Engineer: The target is a GNAT family protein: MAPITVRPIHADEWERVRELRLRAVQDPVAAMAFVDSVEHTTALPDMFWRDRAAGGSDDAGDAATARQFITEDGSGTWIGTATGLRERAGDDDFEGRPVHVDGCAVVGVYVAPEHRGHGVVGALVDAIGAWAAAPVRLTVHARNARAIRGYEKAGFTVVGDEFPGTLGPTLDMRRS

The starting nanobody, numbered sequentially along its chain, is: EVQLVESGGGLVQAGGSLRLSCVASGIRLSRLYLAWYRQPPGNERDWVATIEYIRTYYADSVKGRFTVSRDNAKNTLYLQMNSLEPEDTATYYCWDFYGDIWGQGTLVTVSS

Predicted starting complex, target first:
């Protein structure tokens, strides 16, 4: 396994956060998770990206409910990302469903095509779980068999019934 | 068919407040990744605020004065606008990133 580094982003890395989002929205394999356009993404002002990066960075305070992690290769190129969102029992999740148990949702998963299948997702999820000190879950399109298999390799299992999510029929997966 | 309908605009004096609503039909709002934009008279449409998952983001010109929120039971996105200034005069639109769907807009006029 080639050496990779997993770490949270820093607030001052907002330009790299923007660049990685642009790569993700142009990647046809990632399209199901990132239904945004290159045009809209490039039209967002610098301040949007600064706020997004700061809110998910290692510079965020104790009240922060999000943390974005990235993976770097040996040259410092960002090759993958995922974001943890803290969940509290009694709140709604981002799909508007009630949260029953404290936990952490994993969102915004992207791995560069040449690095898929090499444990990057697992490494990102491990870092998120350590940060959250809580069980992790995610949602995935029910027809995305490739992503489901990849999450299963990272230790997730499908839980519960299919539900109508933002991008269509959706499954919850949880890592025990 | 999915539609977004804005309301709550009107005439208000500088320093005042308004609350805008955006009601979705044909889809649950909680399934949307949502933003507010505004178009001042004779100008281009400007980004105002976004709600992404549980995170919120604001343009510098409105930060600290405007708050975006979502009420999933009412299928409604809100924009609370406080300390309004004449430069806030615009037609306000809600927008869904995933569906690329715009509402028809609601006019806010802030008098000096």
């Amino acid at each position: 396994m080639a050496p990779i580094t997993v770490r949270p982003i820093h607030a001052d890395e907002w330009e790299r956060v923007r660049e990685l989002r642009l790569r993700a929205v142009q990647d046809p394999v990632a399209a199901m998770a990132f239904v945004d356009s290159v045009e809209h993404t490039t039209a967002l002002p610098d301040m949007f990206w600064r706020d997004r990066a700061a809110g998910g960075s290692d510079d965020a305070g104790d009240a922060a409910t999000a943390r974005q992690f990235i993976t770097e290769d040996g040259s410092g190129t960002w090759i993958g990302t995922a974001t943890g969102l803290r969940e509290r029992a009694g709140d709604d999740d981002f799909e508007g469903r009630p949260v029953h148990v404290d936990g952490c949702a994993v969102v915004g998963v992207y791995v560069a095509p040449e690095h898929r299948g090499h444990g990057v997702v697992g490494a990102l999820v491990d870092a998120i779980g350590a940060w959250a000190a809580a069980p992790v879950r995610l949602t995935v399109h029910a027809r995305n068999a490739r992503a489901i298999r990849g999450y299963e390799k990272a230790g997730f299992t499908v839980v519960g019934d299919e539900f109508p999510g933002t991008l269509g029929p959706t499954l919850d997966m949880r890592r025990s | 068919e999915v539609q977004l309908v804005e309301s709550g605009g009107g005439l208000v004096q500088a320093g005042g407040s308004l609350r805008l609503s955006c009601v979705a039909s044909g889809i649950r709002l909680s399934r949307l990744y949502l933003a507010w934009y505004r178009q001042p008279p004779g100008n281009e449409r400007d980004w105002v605020a976004t709600i992404e998952y549980i995170r919120t983001y604001y343009a510098d010109s409105v930060k600290g004065r405007f708050t975006v929120s979502r009420d999933n039971a009412k299928n409604t996105l809100y924009l609370q606008m406080n300390s309004l200034e004449p430069e806030d005069t615009a037609t306000y639109y809600c927008w869904d990133f995933y569906g690329d769907i715009w509402g028809q807009g609601t006019l806010v006029t802030v008098s000096s």

Analyst: All structures and binding effects here are computed predictions that only experiments could confirm.

Engineer: The first trial combines S30L and R31Y in the binder's CDR1 with T50Q in CDR2. What happens?

Analyst: Predicted binding is much weaker. In the parent, the best design so far, S30 hydrogen-bonds to the backbone of target E95, R31 uses its own backbone to bond with target T166, and T50 rests against target F48. The variant cannot be placed reliably, so its new contacts are unknown, and no single mutation can be blamed.

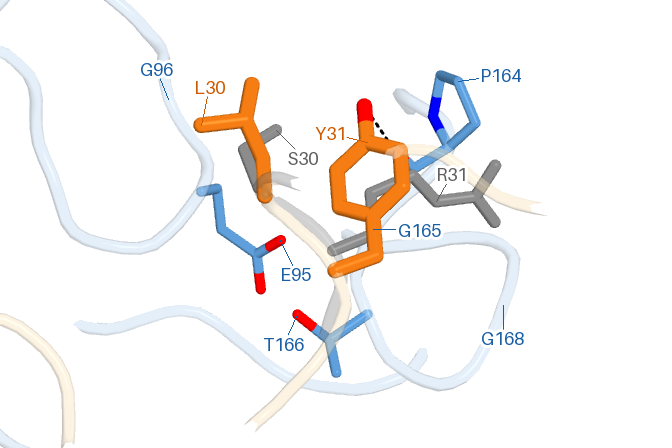
R31Y and S30L near target E95, P164 and T166, with old side chains gray, new ones orange and target residues blue. Each close-up shows one of several predicted models, with close polar atoms joined by dashes; some don't hold up in repeat predictions, and the text doesn't count them.

Engineer: What about E52D alone, in CDR2?

Analyst: It weakens predicted binding sharply. The parent's E52 forms salt bridges with target R21 and R52, both on helices. Aspartate keeps the negative charge but is one carbon shorter. There is no dependable model of the variant, though a reasonable inference is that the charge needs glutamate's length to reach both arginines.

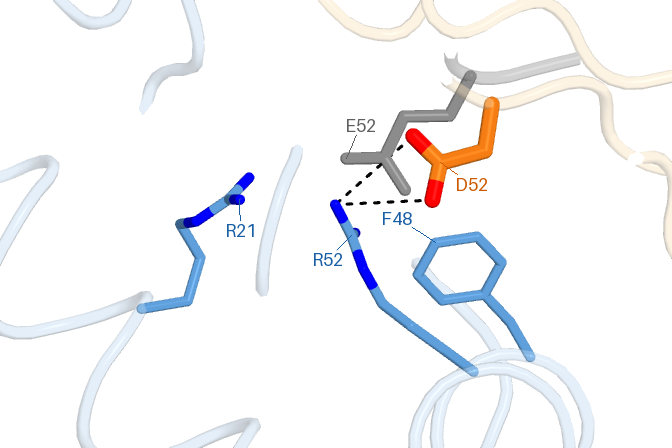
E52D beside target R21, F48 and R52.

Engineer: And Y53A in CDR2 together with F97M in CDR3?

Analyst: That pair is predicted to bind more weakly. Binder Y53 lies against a hydrophobic patch of target L85, F94 and V107, while binder F97 meets target H40. Both rings are removed, which could cost packing at either site, but the variant's position is too uncertain to tell.

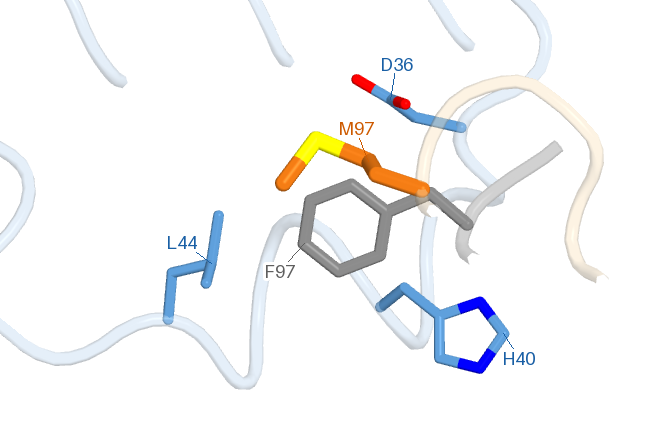
F97M with target D36, H40 and L44.

Engineer: How does the trial with R31L in CDR1 and Y57R in CDR2 fare?

Analyst: Computed binding is far weaker. The parent's R31 touches target T166, and its Y57 lies across target F48, D51 and R52. Arginine at 57 would replace an aromatic surface with a positive charge near target R52. That may be unfavorable, although no trustworthy bound structure emerges to show it.

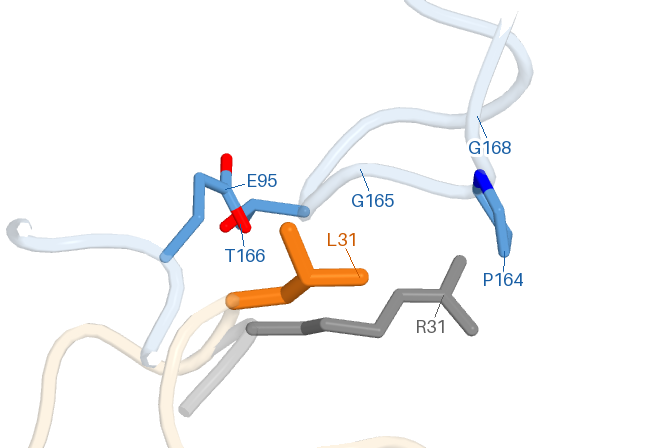
R31L, with the variant laid onto the parent's pose, near target E95, P164 and T166.

Engineer: Suppose CDR1 takes Y33W and CDR2 takes Y53S.

Analyst: Expected binding becomes much weaker. Binder Y33 only grazes target R21, F48 and R52, and tryptophan adds bulk there. Serine at 53 is small and polar, a poor substitute for a ring on the hydrophobic patch. Either could matter, and the new contacts remain unresolved.

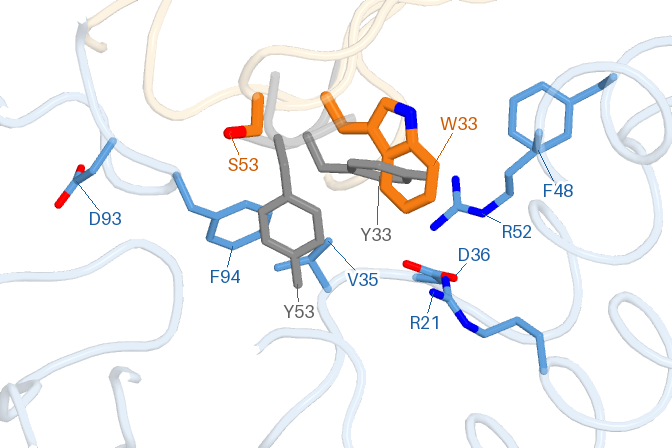
Y33W and Y53S among target R21, F48, R52 and F94.

Engineer: What do E52L and R55K, both in CDR2, do?

Analyst: They make predicted binding far weaker. Leucine cannot form E52's salt bridges with the target arginines. The parent's R55 hydrogen-bonds to the backbone of target R52 and touches target A66, and lysine keeps its charge with a different shape. Given E52D, losing glutamate is a plausible cause, but this variant has no reliable placement either.

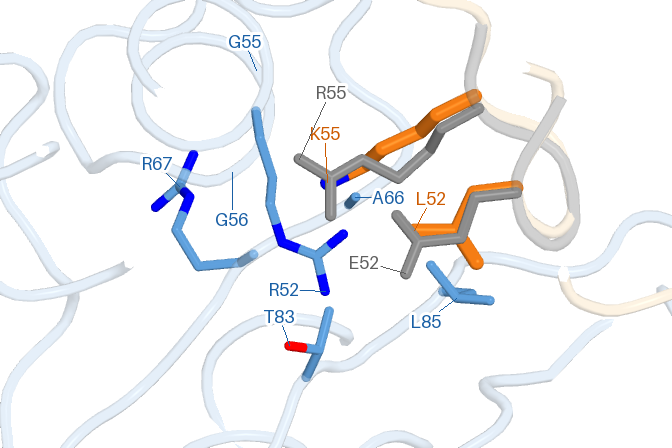
R55K and E52L, overlaid on the parent's pose, near target R52, A66 and L85.

Engineer: How about R31P in CDR1 with T50R in CDR2?

Analyst: The prediction is much weaker binding. Proline restricts the backbone and lacks an amide hydrogen, which could disturb R31's backbone bond to target T166. Arginine puts a long, charged side chain where the compact T50 meets target F48. Both explanations are inferences, since the variant's binding geometry is unclear.

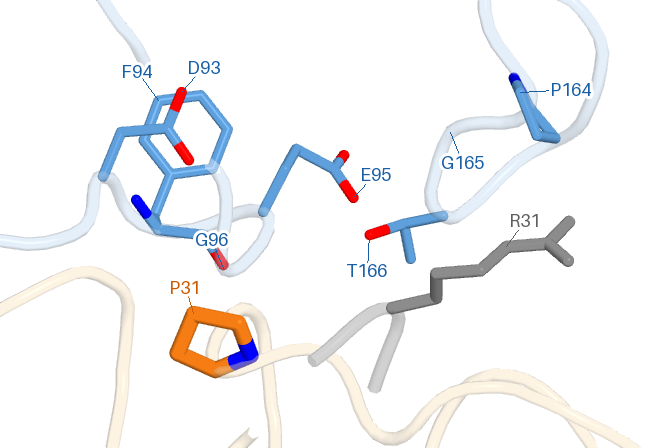
R31P, superimposed on the parent's pose, near target F94, E95 and T166.

Engineer: Another trial pairs R31Y in CDR1 with Y57D in CDR2. What is the result?

Analyst: Modelled binding is far weaker. Aspartate removes the ring that covers target F48 and could be repelled by target D51. The change at binder 31, beside target T166, may contribute too, but it has not been tested alone, and no credible complex shows the new contacts.

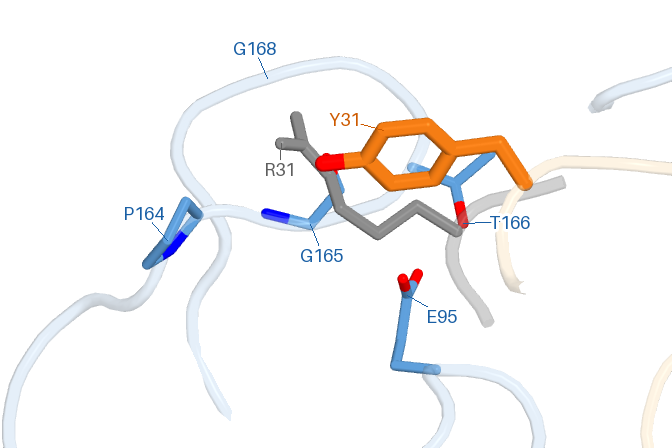
R31Y alongside target E95, P164 and T166.

Engineer: What does Y53L in CDR2 do by itself?

Analyst: It leaves predicted binding much weaker. Leucine is hydrophobic, like target L85, F94 and V107, yet that is evidently not enough. The variant cannot be positioned with confidence, but the result suggests that this patch suits tyrosine's size and shape, which also fits the alanine and serine variants.

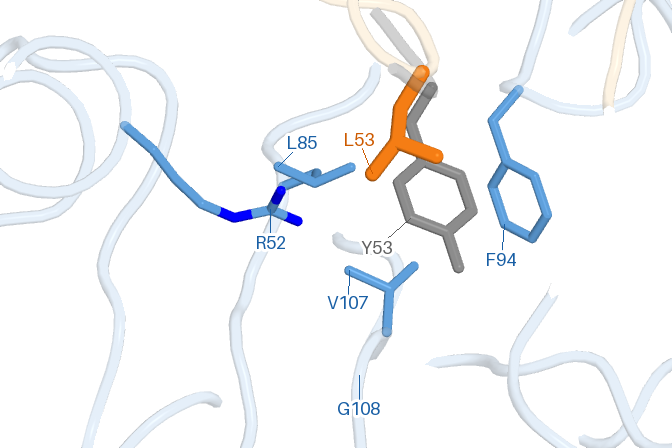
Y53L next to target L85, F94 and V107.

Engineer: And S30K in CDR1 plus Y58V in CDR2?

Analyst: Much weaker binding is predicted, so the starting design remains the parent. Lysine may be too long to reproduce S30's bond to the backbone of target E95. Binder Y58 only brushes target M47 and D51, so its contacts explain little, and the variant's own are uncertain.

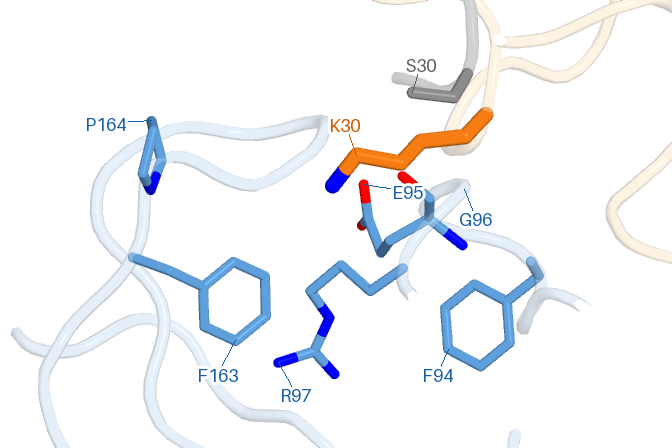
S30K, placed on the parent's pose, near target F94, E95 and R97.

Engineer: What follows from Y98A in CDR3?

Analyst: Predicted binding is much stronger, and this variant becomes the parent. Y98 lies against target V35, T166 and L167, whereas alanine hardly reaches V35. Elsewhere, binder L32 gains contact with target F94, and binder R55 comes near the like charge of target R52. Lost contacts alone do not explain the gain. Perhaps removing the bulky ring lets CDR1 settle more closely against the target's loops.

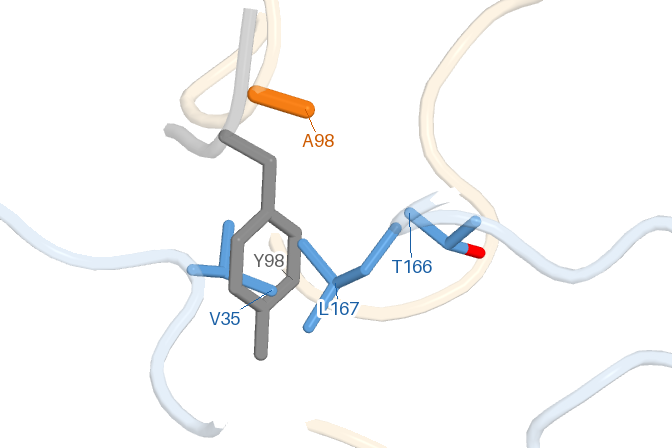
Y98A with target V35, T166 and L167.

Engineer: On that parent, what do Y53H and I54V in CDR2 give?

Analyst: They give far weaker computed binding. Histidine keeps Y53's contact with target F94 but loses L85 and V107. Valine likewise keeps F94 and loses L85. In CDR1, R31 loses the salt bridge and hydrogen bond it makes with target E95 in this parent, and L32 leaves target F94. The smaller pair seems to cover too little of the patch to support the neighboring loop.

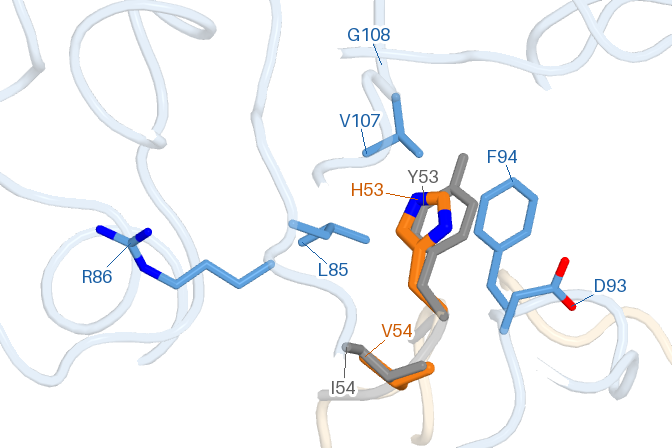
Y53H and I54V beside target L85, F94 and V107.

Engineer: What if I54V comes with L32D in CDR1 instead?

Analyst: Binding is again predicted to be much weaker. The parent's L32 nestles among target V35, F94 and T166, while aspartate only skims target A33. V54 again lacks the contact with target L85. Binder Y37 gains a hydrogen bond to target H40, but binder R31 loses one to E95 and binder Y33 leaves V35. A charge probably suits the largely nonpolar site at 32 poorly, though I54V may share the blame.

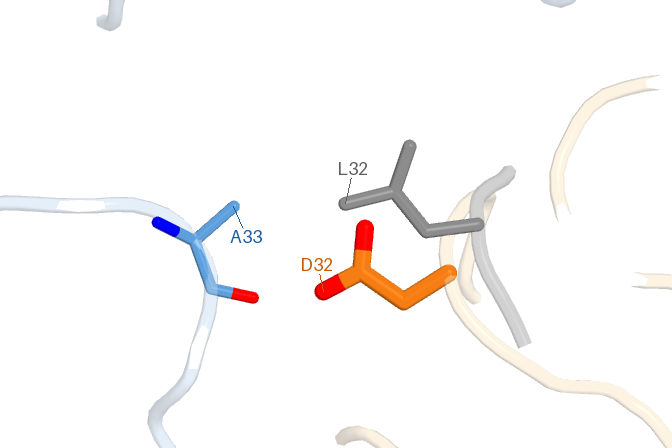
L32D near target A33, with the old binder laid onto the new pose.

Engineer: How does the binder respond to Y33V, I54H and F97L, one mutation in each CDR?

Analyst: Its predicted binding is far weaker. V33 loses the tyrosine's contacts with target V35 and D36. H54 exchanges packing against target L85 and F94 for a hydrogen bond to the backbone of target D92, and binder N72 also bonds to D92. L97 keeps target H40 and adds V35 and D36. Meanwhile, the salt bridges from binder R31 to target E95 and binder E52 to target R21 disappear. The new contacts apparently do not make up for those losses.

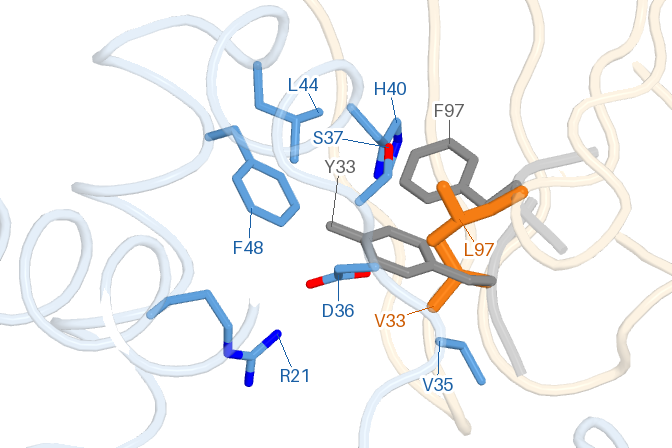
F97L and Y33V among target R21, V35, D36 and H40.

Engineer: What about L32I in CDR1 with Y57F in CDR2?

Analyst: Predicted binding is stronger, and both mutations join Y98A in the parent. I32 keeps target T166 and exchanges V35 and F94 for L167. F57 retains target F48, D51 and R52, suggesting that the tyrosine hydroxyl is dispensable. Binder R28 also gains a hydrogen bond to the backbone of target P164, while binder W47 and F97 pick up target L44 and V35, respectively. The fit may be better overall, but neither mutation can be credited alone.

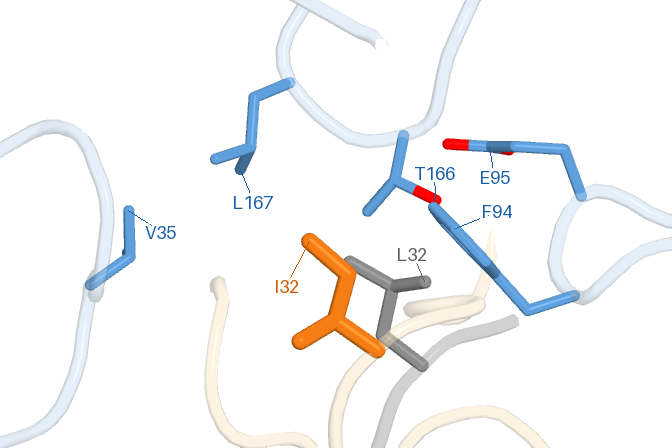
L32I with target V35, F94, T166 and L167.

Engineer: And R28I and Y33L in CDR1, together with F97A in CDR3?

Analyst: These strengthen modelled binding, and all three are kept. I28 gives up the bond to target P164 and has no consistent partner. L33 keeps target D36 but loses H40, while A97 keeps target V35 but loses D36. Binder E52 loses its packing against target R52, though the salt bridge remains. These losses do not explain the improvement.

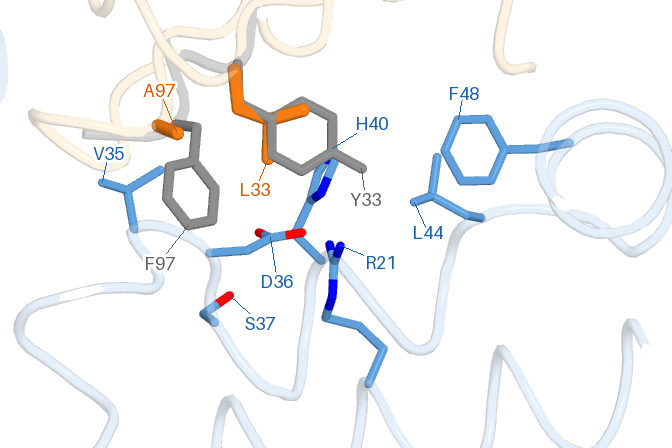
Y33L and F97A near target V35, D36 and H40.

Engineer: Which design comes out best overall?

Analyst: The one carrying R28I, L32I, Y33L, Y57F, F97A and Y98A. Its interface is modelled with confidence, and its predicted binding is much stronger than the starting design's. Its sequence is: EVQLVESGGGLVQAGGSLRLSCVASGIILSRILLAWYRQPPGNERDWVATIEYIRTFYADSVKGRFTVSRDNAKNTLYLQMNSLEPEDTATYYCWDAAGDIWGQGTLVTVSS

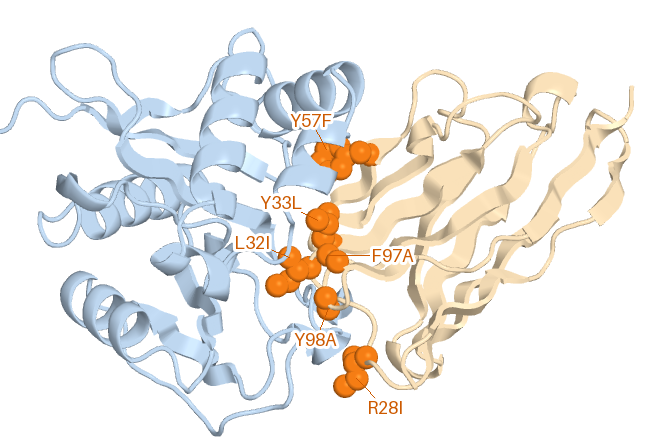
The whole final complex, with the target pale blue, the binder pale orange and side chains that differ from the start as orange spheres.

Engineer: So what does this target want from a binder?

Analyst: The predictions favor a CDR2 with glutamate at 52 to reach target R21 and R52, tyrosine at 53 and isoleucine at 54 to cover the patch around target L85 and F94, and an aromatic ring at 57 against target F48. Single mutations support the choices at 52 and 53, while the others rest on combinations. In CDR1, they favor R31 pairing with target E95 and a branched hydrophobic residue at 32 beside target V35, T166 and L167.

The framework also takes part, although it goes untested: Y37 bonds to target H40, W47 covers target L44, P45, M47 and F48, K63 pairs with target D51, and R70 bonds to the backbone of target F94. In CDR3, W95 rests on target H40, and a small side chain is favored at 98 and possibly at 97.

The predictions argue against shortening or neutralizing binder 52 and shrinking 53, and more tentatively against placing charges at 32, 50 or 57. They favor preserving CDR2's salt bridges and hydrophobic packing while trimming bulk from CDR3.